Shaping an antibody against a HepT-like ribonuclease domain-containing protein

The surface covered by this antibody Fv was a largely helical face of a HepT-like ribonuclease domain-containing protein, where hydrophobic and charged side chains lay beside a short acidic loop. All structures and binding effects described here, however plausible, were computed rather than measured.

Target sequence: MRGGDPGLYIELMAKAARDAIIFVEGLSDQDFLIDEKTQHAVSMCLIVIGENAKRLFAVAPDAMRGHDDIPWISMARMRDRIAHGYEDLHMGVIWKTVRDDLPPLVKALETMLLSYPDPESSTHDRA

Starting antibody: VH: QVQLQQPGTDLVKPGASVKLSCKASGYTSTIPAFHWVKQRPGQGLEWIGNIESFLISINQNEKFKNKATLTVDKSSSTAYMHLSSLTSEDSAVYYCAIDFGLTIYWGQGTTLTVSS VL: DIVMTQSQKFMSTSVGDRVSVTCKASQNEILFLAWYQQKPGQSPKALIYSVTKLNSGVPDRFTGSGSGTDFTLTISDVQSEDLTEYFCEQLDPLNDTFGGGTKLEIK

Structure prediction before any mutation:
Amino acid sequence: MRGGDPGLYIELMAKAARDAIIFVEGLSDQDFLIDEKTQHAVSMCLIVIGENAKRLFAVAPDAMRGHDDIPWISMARMRDRIAHGYEDLHMGVIWKTVRDDLPPLVKALETMLLSYPDPESSTHDRA
Amino acid sequence: QVQLQQPGTDLVKPGASVKLSCKASGYTSTIPAFHWVKQRPGQGLEWIGNIESFLISINQNEKFKNKATLTVDKSSSTAYMHLSSLTSEDSAVYYCAIDFGLTIYWGQGTTLTVSS
Amino acid sequence: DIVMTQSQKFMSTSVGDRVSVTCKASQNEILFLAWYQQKPGQSPKALIYSVTKLNSGVPDRFTGSGSGTDFTLTISDVQSEDLTEYFCEQLDPLNDTFGGGTKLEIK
Repeated sequence: MRGGDPGLYIELMAKAARDAIIFVEGLSDQDFLIDEKTQHAVSMCLIVIGENAKRLFAVAPDAMRGHDDIPWISMARMRDRIAHGYEDLHMGVIWKTVRDDLPPLVKALETMLLSYPDPESSTHDRA
Repeated sequence: QVQLQQPGTDLVKPGASVKLSCKASGYTSTIPAFHWVKQRPGQGLEWIGNIESFLISINQNEKFKNKATLTVDKSSSTAYMHLSSLTSEDSAVYYCAIDFGLTIYWGQGTTLTVSS
Repeated sequence: DIVMTQSQKFMSTSVGDRVSVTCKASQNEILFLAWYQQKPGQSPKALIYSVTKLNSGVPDRFTGSGSGTDFTLTISDVQSEDLTEYFCEQLDPLNDTFGGGTKLEIK
């Protein structure tokens, strides 16, 4: 049985969103616009967010019910726009997405994760 | 609860322009994507375009690129569609819709009448 | 652009019957296909999302099916309130399109 539990996909989305926020921490928009390494790292985070939204939709759409405040379709579209049209995207738009849209998304995903606590394990490898 | 407010009717003369509005409320995470759809009397639904939530961009049905201009005011959660050079073919119900959750939520529509 | 075709504009049926509304896409691989019901003077109501998934509050007599280019909305045990119009929609990242609509009428 694969673990394909919805909690994993939600956690991966939340982690990627937090990482993107951290990666731009302390930067101005001018700093970001000339920092190709950070542009690529953030863009990959956005792809991970959208890809895991697609995975969750495919395997467990019932887990997404009751979370009408999360724009699931838009996240999937975001992934496709980056994957298929990256060279046409202005980095200022990527910048604003990370700065304006990811923080409330992180809060919504972390709230959703409260329904998916880690399974307890008596044999886990915590040394 | 997600809700969309559109004015019920608008009456304009041929050759004029109009700006239709759609105010969204009832969400707490991110700005939803706004869609606009045209329906003439007795006709089907016709997608005009959208403004995406993430990576803000405007995508439009090619048929409407010289007719409709889409904007959004993120601070008031209000989408706008400006229709120019109005003719009787523009008389229709114009729906706004947002993608939120797993589906698209619809407003009640604005009935636009272009009459001399 | 993807064109969505509902080849039958009108279909006759009776209360209690089973009826299927079809929708054909001009291109393959539709990921986000939805079905809507629209009563006269009202905005569309979402019935089905993602080809087969029933929207909240929609009776289970509605089912969606299909793949590739061919999609079907099936209504089992048709009720009088179901005698109205149905649209399919595809949700492409760059261009959303609707089918032309199918009106269900009493036989």

Antibody residues are labelled heavy or light and numbered sequentially along each chain. Each step was compared with the parent sequence, meaning the best design up to that point.

The first step paired heavy S53W with light D96G, and predicted affinity fell. The tryptophan rested against target D101, which serine had only grazed, but glycine gave up a salt bridge to target R77. Losing that polar partner may have outweighed the added packing, although neither mutation was tested alone. Both were dropped.

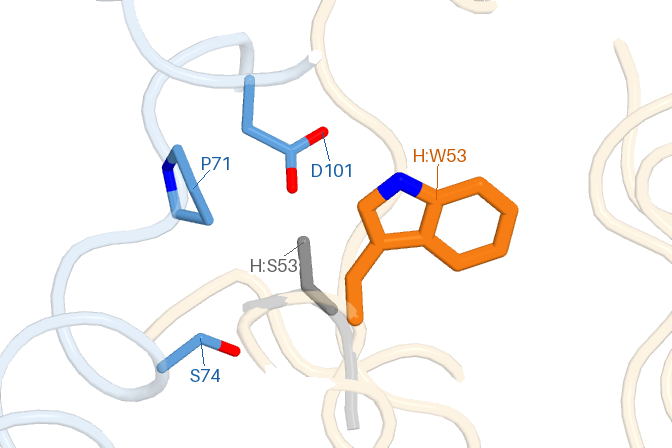
Heavy S53W is shown with the old side chain in gray, the new one in orange, and target P71, S74 and D101 in blue. These views use one predicted model apiece and draw its polar contacts as dashes; the text counts only contacts that most of the models share.

Heavy F100Y was predicted to be neutral. Tyrosine preserved this CDR-H3 position's contacts with target D68 and D69 but lost P71. The extra hydroxyl apparently offered no net advantage beside the acidic loop, and phenylalanine stayed.

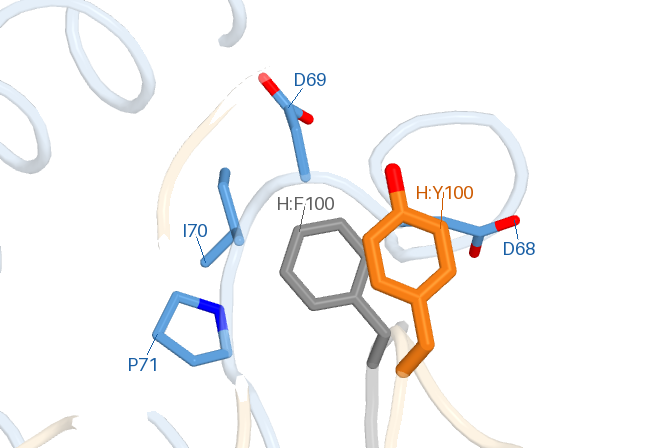
Heavy F100Y is shown beside target D68, D69, I70 and P71.

Heavy L55F, in CDR-H2, was predicted to boost binding. Leucine had sat among target M78, R81, I82, V93, I94 and T97. Phenylalanine kept those neighbours and also reached L46 and L89, though backbone hydrogen bonds to target R81 and T97 were lost. The larger ring probably filled this mostly hydrophobic pocket more completely. The mutation entered the parent sequence.

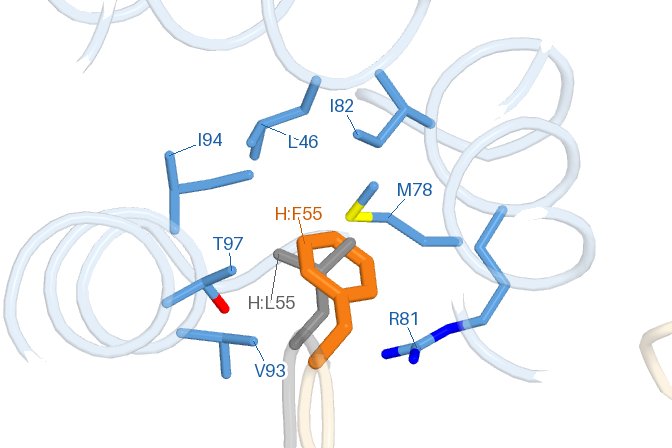
Heavy L55F is shown among target L46, M78, R81, I82, V93, I94 and T97.

With light F32L, predicted affinity was essentially unchanged. The CDR-L1 phenylalanine had touched target F57, I73 and A76, whereas leucine reached only F57 and I73. A smaller hydrophobic side chain seemed adequate in this setting, but it was not adopted.

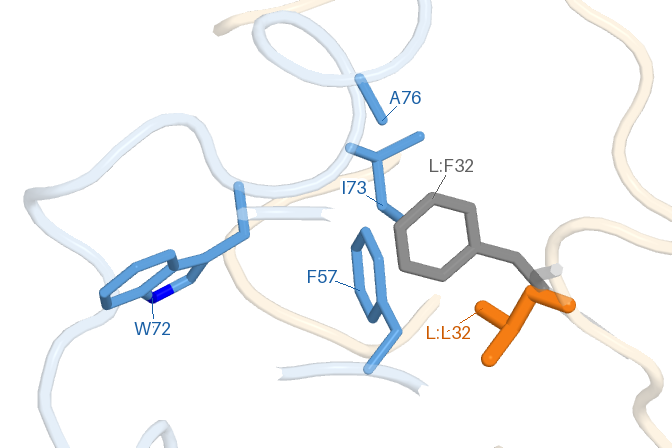
Light F32L is shown with target F57, W72, I73 and A76.

The next step combined heavy I31V with light L91F, and the predicted effect was negative. Neither residue at heavy 31 engaged the target steadily, and light 91 remained a marginal contact. Elsewhere, heavy D99 lost its salt bridge to target R77, and heavy L102 left target W72. The bulkier ring may have disturbed its surroundings, but the pairing left the cause uncertain. Neither mutation was kept.

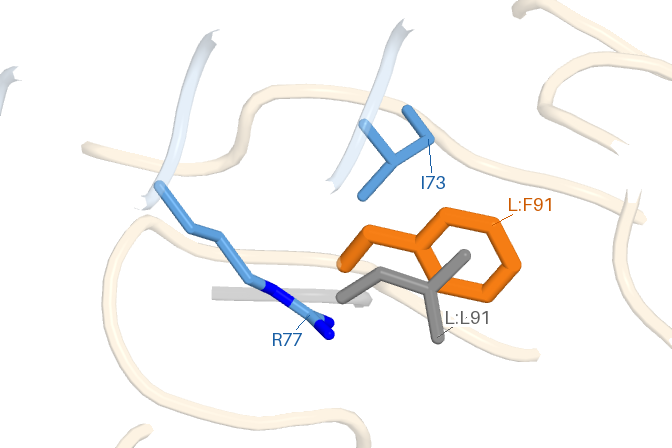
Light L91F is shown near target I73 and R77.

When heavy I31F was introduced with light D96N, predicted affinity rose sharply. Where isoleucine had made no lasting contact, the CDR-H1 phenylalanine lay against target P71, D101 and P104. Asparagine at light 96 replaced the salt bridge to target R77 with a hydrogen bond. Aromatic rings pack well against proline, which suggests an explanation, though the credit could not be divided between the mutations. Both were carried forward.

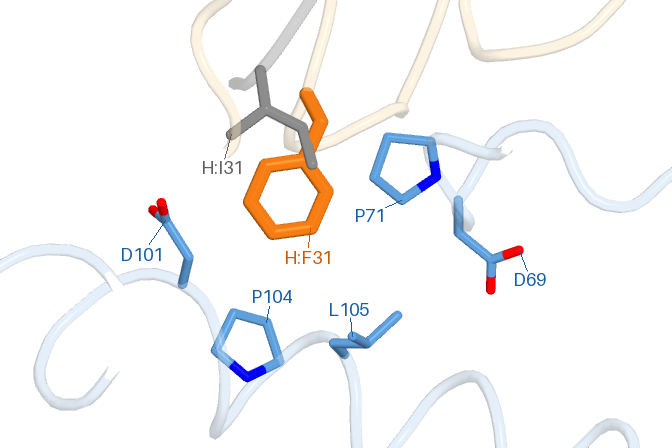
Heavy I31F is shown with target D69, P71, D101, P104 and L105.

Light F32L was then tried in the new parent sequence and was predicted to diminish binding. As before, leucine held target F57 and I73 and lost A76. This time heavy G101 also lost its backbone hydrogen bond to target I73, and heavy L102 shifted from target W72 to F57. The cost of the smaller side chain thus seemed to depend on the surrounding interface. Phenylalanine was retained.

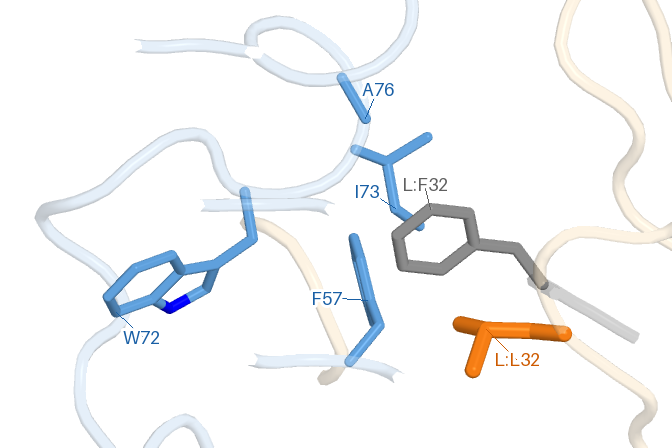
Light F32L is shown beside target F57, W72, I73 and A76.

Heavy E52I together with light L94Q was predicted to be strongly deleterious. The glutamate had formed a hydrogen bond with target S74 and a salt bridge with R77, neither of which an isoleucine side chain can supply. The glutamine made no stable contact, and hydrogen bonds from light 91, 94 and 96 to target R77 disappeared. Dismantling this polar network was the likely cause, with each mutation's share unknown. The pair was discarded.

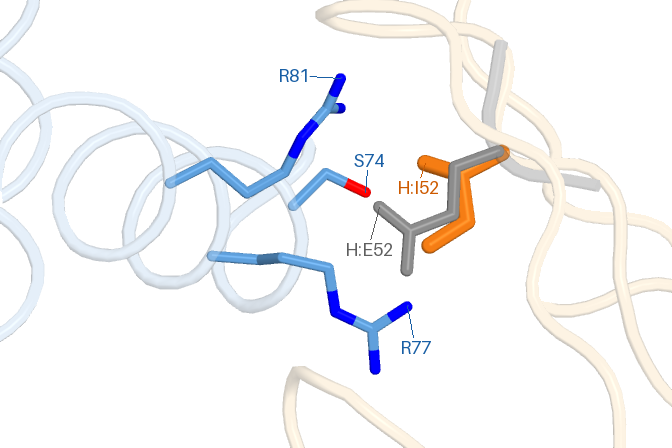
Heavy E52I is shown with target S74, R77 and R81.

For heavy F55Y with heavy F100P, the predicted effect was neutral. Tyrosine occupied much the same pocket, without reaching target L89, while proline only brushed the loop where phenylalanine had leaned on target D68. Unless opposing effects cancelled, the pocket accepted either aromatic ring and the ring at heavy 100 mattered little. The parent sequence stood.

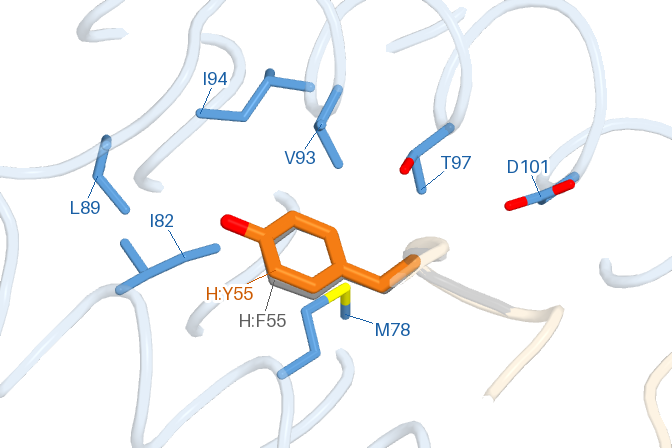
Heavy F55Y is shown among target M78, I82, L89, V93, I94, T97 and D101.

Heavy S57G left predicted affinity about level. The serine's hydrogen bond to target R81 vanished, but the backbone of heavy I56 bonded to that arginine instead, perhaps compensating. The mutation was not carried forward.

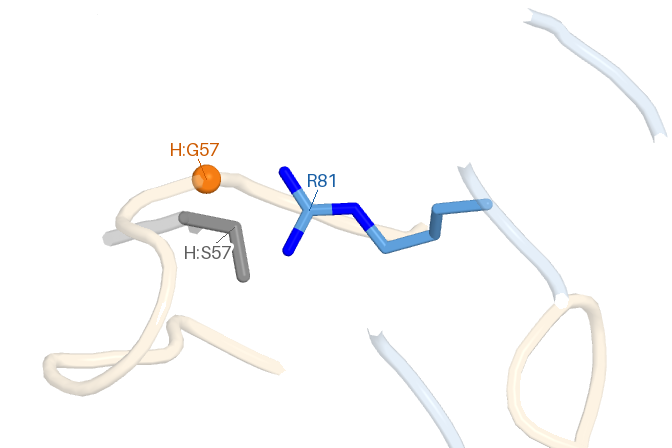
Heavy S57G is shown next to target R81.

Heavy T103S and heavy I104Q, made together in CDR-H3, were predicted to be beneficial. Neither original residue had a steady hold on the target, and afterwards only the serine skimmed target D68, so direct contacts did not explain the gain. An adjustment of the loop may have helped, since heavy D99 regained its salt bridge to target R77 and heavy L102 returned to target F57. The backbone of light I30 also gained a hydrogen bond to target K54. Both mutations joined the parent sequence.

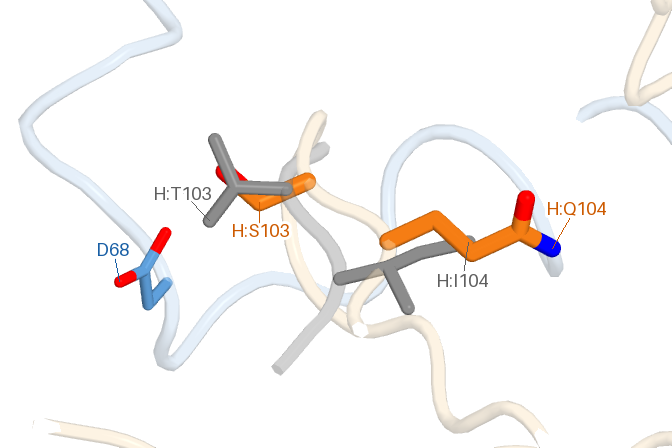
Heavy T103S and heavy I104Q are shown with target D68.

After heavy F31H and light L94N, predicted affinity fell. Histidine still lay against target P71 and D101 and even added a hydrogen bond to D101, while asparagine gave up leucine's packing against target R77. Both mutations increased polarity, and a new hydrogen bond need not repay lost packing or the cost of shedding water. Either could have been responsible, and both were set aside.

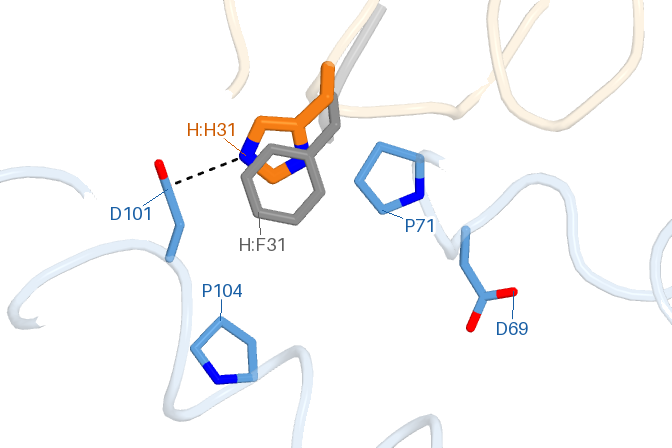
Heavy F31H is shown with target D69, P71, D101 and P104.

Light F32Y was predicted to be deleterious. Tyrosine kept target A76 but traded F57 and I73 for K54, and light I30 lost its contacts with target K54 and F57. The hydroxyl probably suited this hydrophobic patch poorly, shifting the ring at its neighbour's expense. The parent sequence was unchanged.

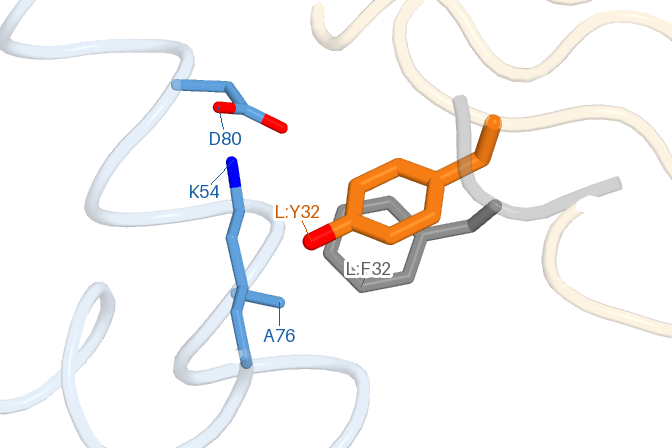
Light F32Y is shown with target K54, A76 and D80, with the old binder superimposed on the new pose.

Heavy S29G was predicted to diminish binding greatly. Serine had hydrogen-bonded to the backbone of target D68, whereas glycine merely skirted target D69, and heavy F31 came away from target P71 and D101. Losing the hydroxyl while gaining flexibility plausibly loosened CDR-H1 as a whole. Serine was kept.

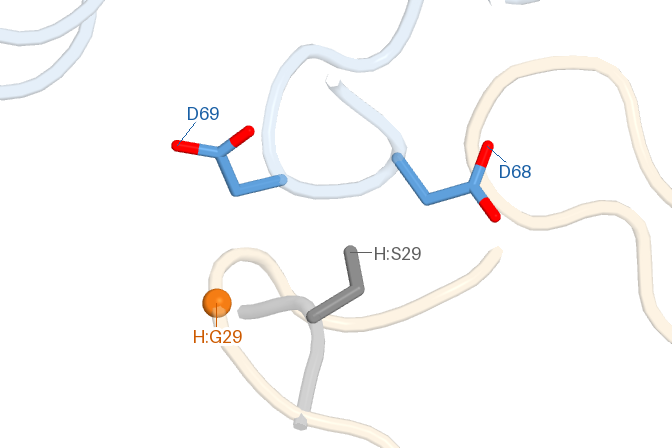
Heavy S29G is shown beside target D68 and D69.

The best design overall carried heavy I31F, L55F, T103S and I104Q with light D96N. Its predicted binding was far better than that of the starting antibody, and its interface was modelled with confidence.

Final antibody: VH: QVQLQQPGTDLVKPGASVKLSCKASGYTSTFPAFHWVKQRPGQGLEWIGNIESFFISINQNEKFKNKATLTVDKSSSTAYMHLSSLTSEDSAVYYCAIDFGLSQYWGQGTTLTVSS VL: DIVMTQSQKFMSTSVGDRVSVTCKASQNEILFLAWYQQKPGQSPKALIYSVTKLNSGVPDRFTGSGSGTDFTLTISDVQSEDLTEYFCEQLDPLNNTFGGGTKLEIK

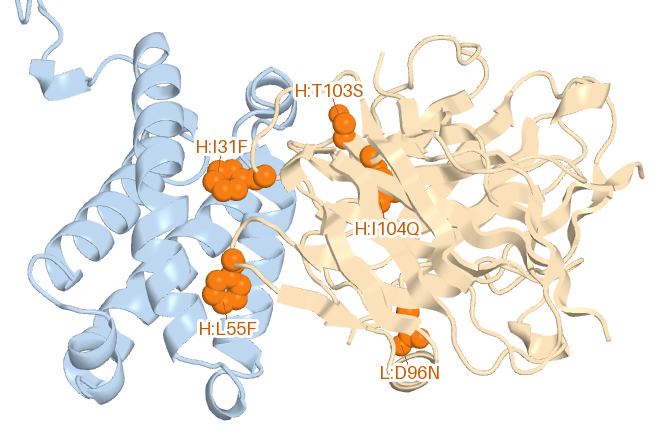
The whole final complex is shown with the target in pale blue, the binder in pale orange, and side chains that differ from the start as orange spheres.

Taken together, the predictions favored aromatic packing around a polar centre. The clearest preference was for a ring at heavy 55, in the pocket lined by target M78, I82, V93 and I94. Phenylalanine at heavy 31, against target P71 and D101, was also favored, though only on the evidence of paired mutations. At light 32, phenylalanine was the most dependable partner for target F57, I73 and A76. Heavy F54 and heavy L102 supplied further hydrophobic contact but were never varied.

Among polar groups, the predictions favored serine at heavy 29 to hold the backbone of the target's acidic loop, and acidic or hydrogen-bonding partners around target R77, including heavy E52 and heavy D99. Heavy 57 and heavy 100 appeared tolerant. The changes to avoid, by these predictions, were glycine at heavy 29, a smaller or hydroxyl-bearing side chain at light 32, and mutations that stripped target R77 of its polar network.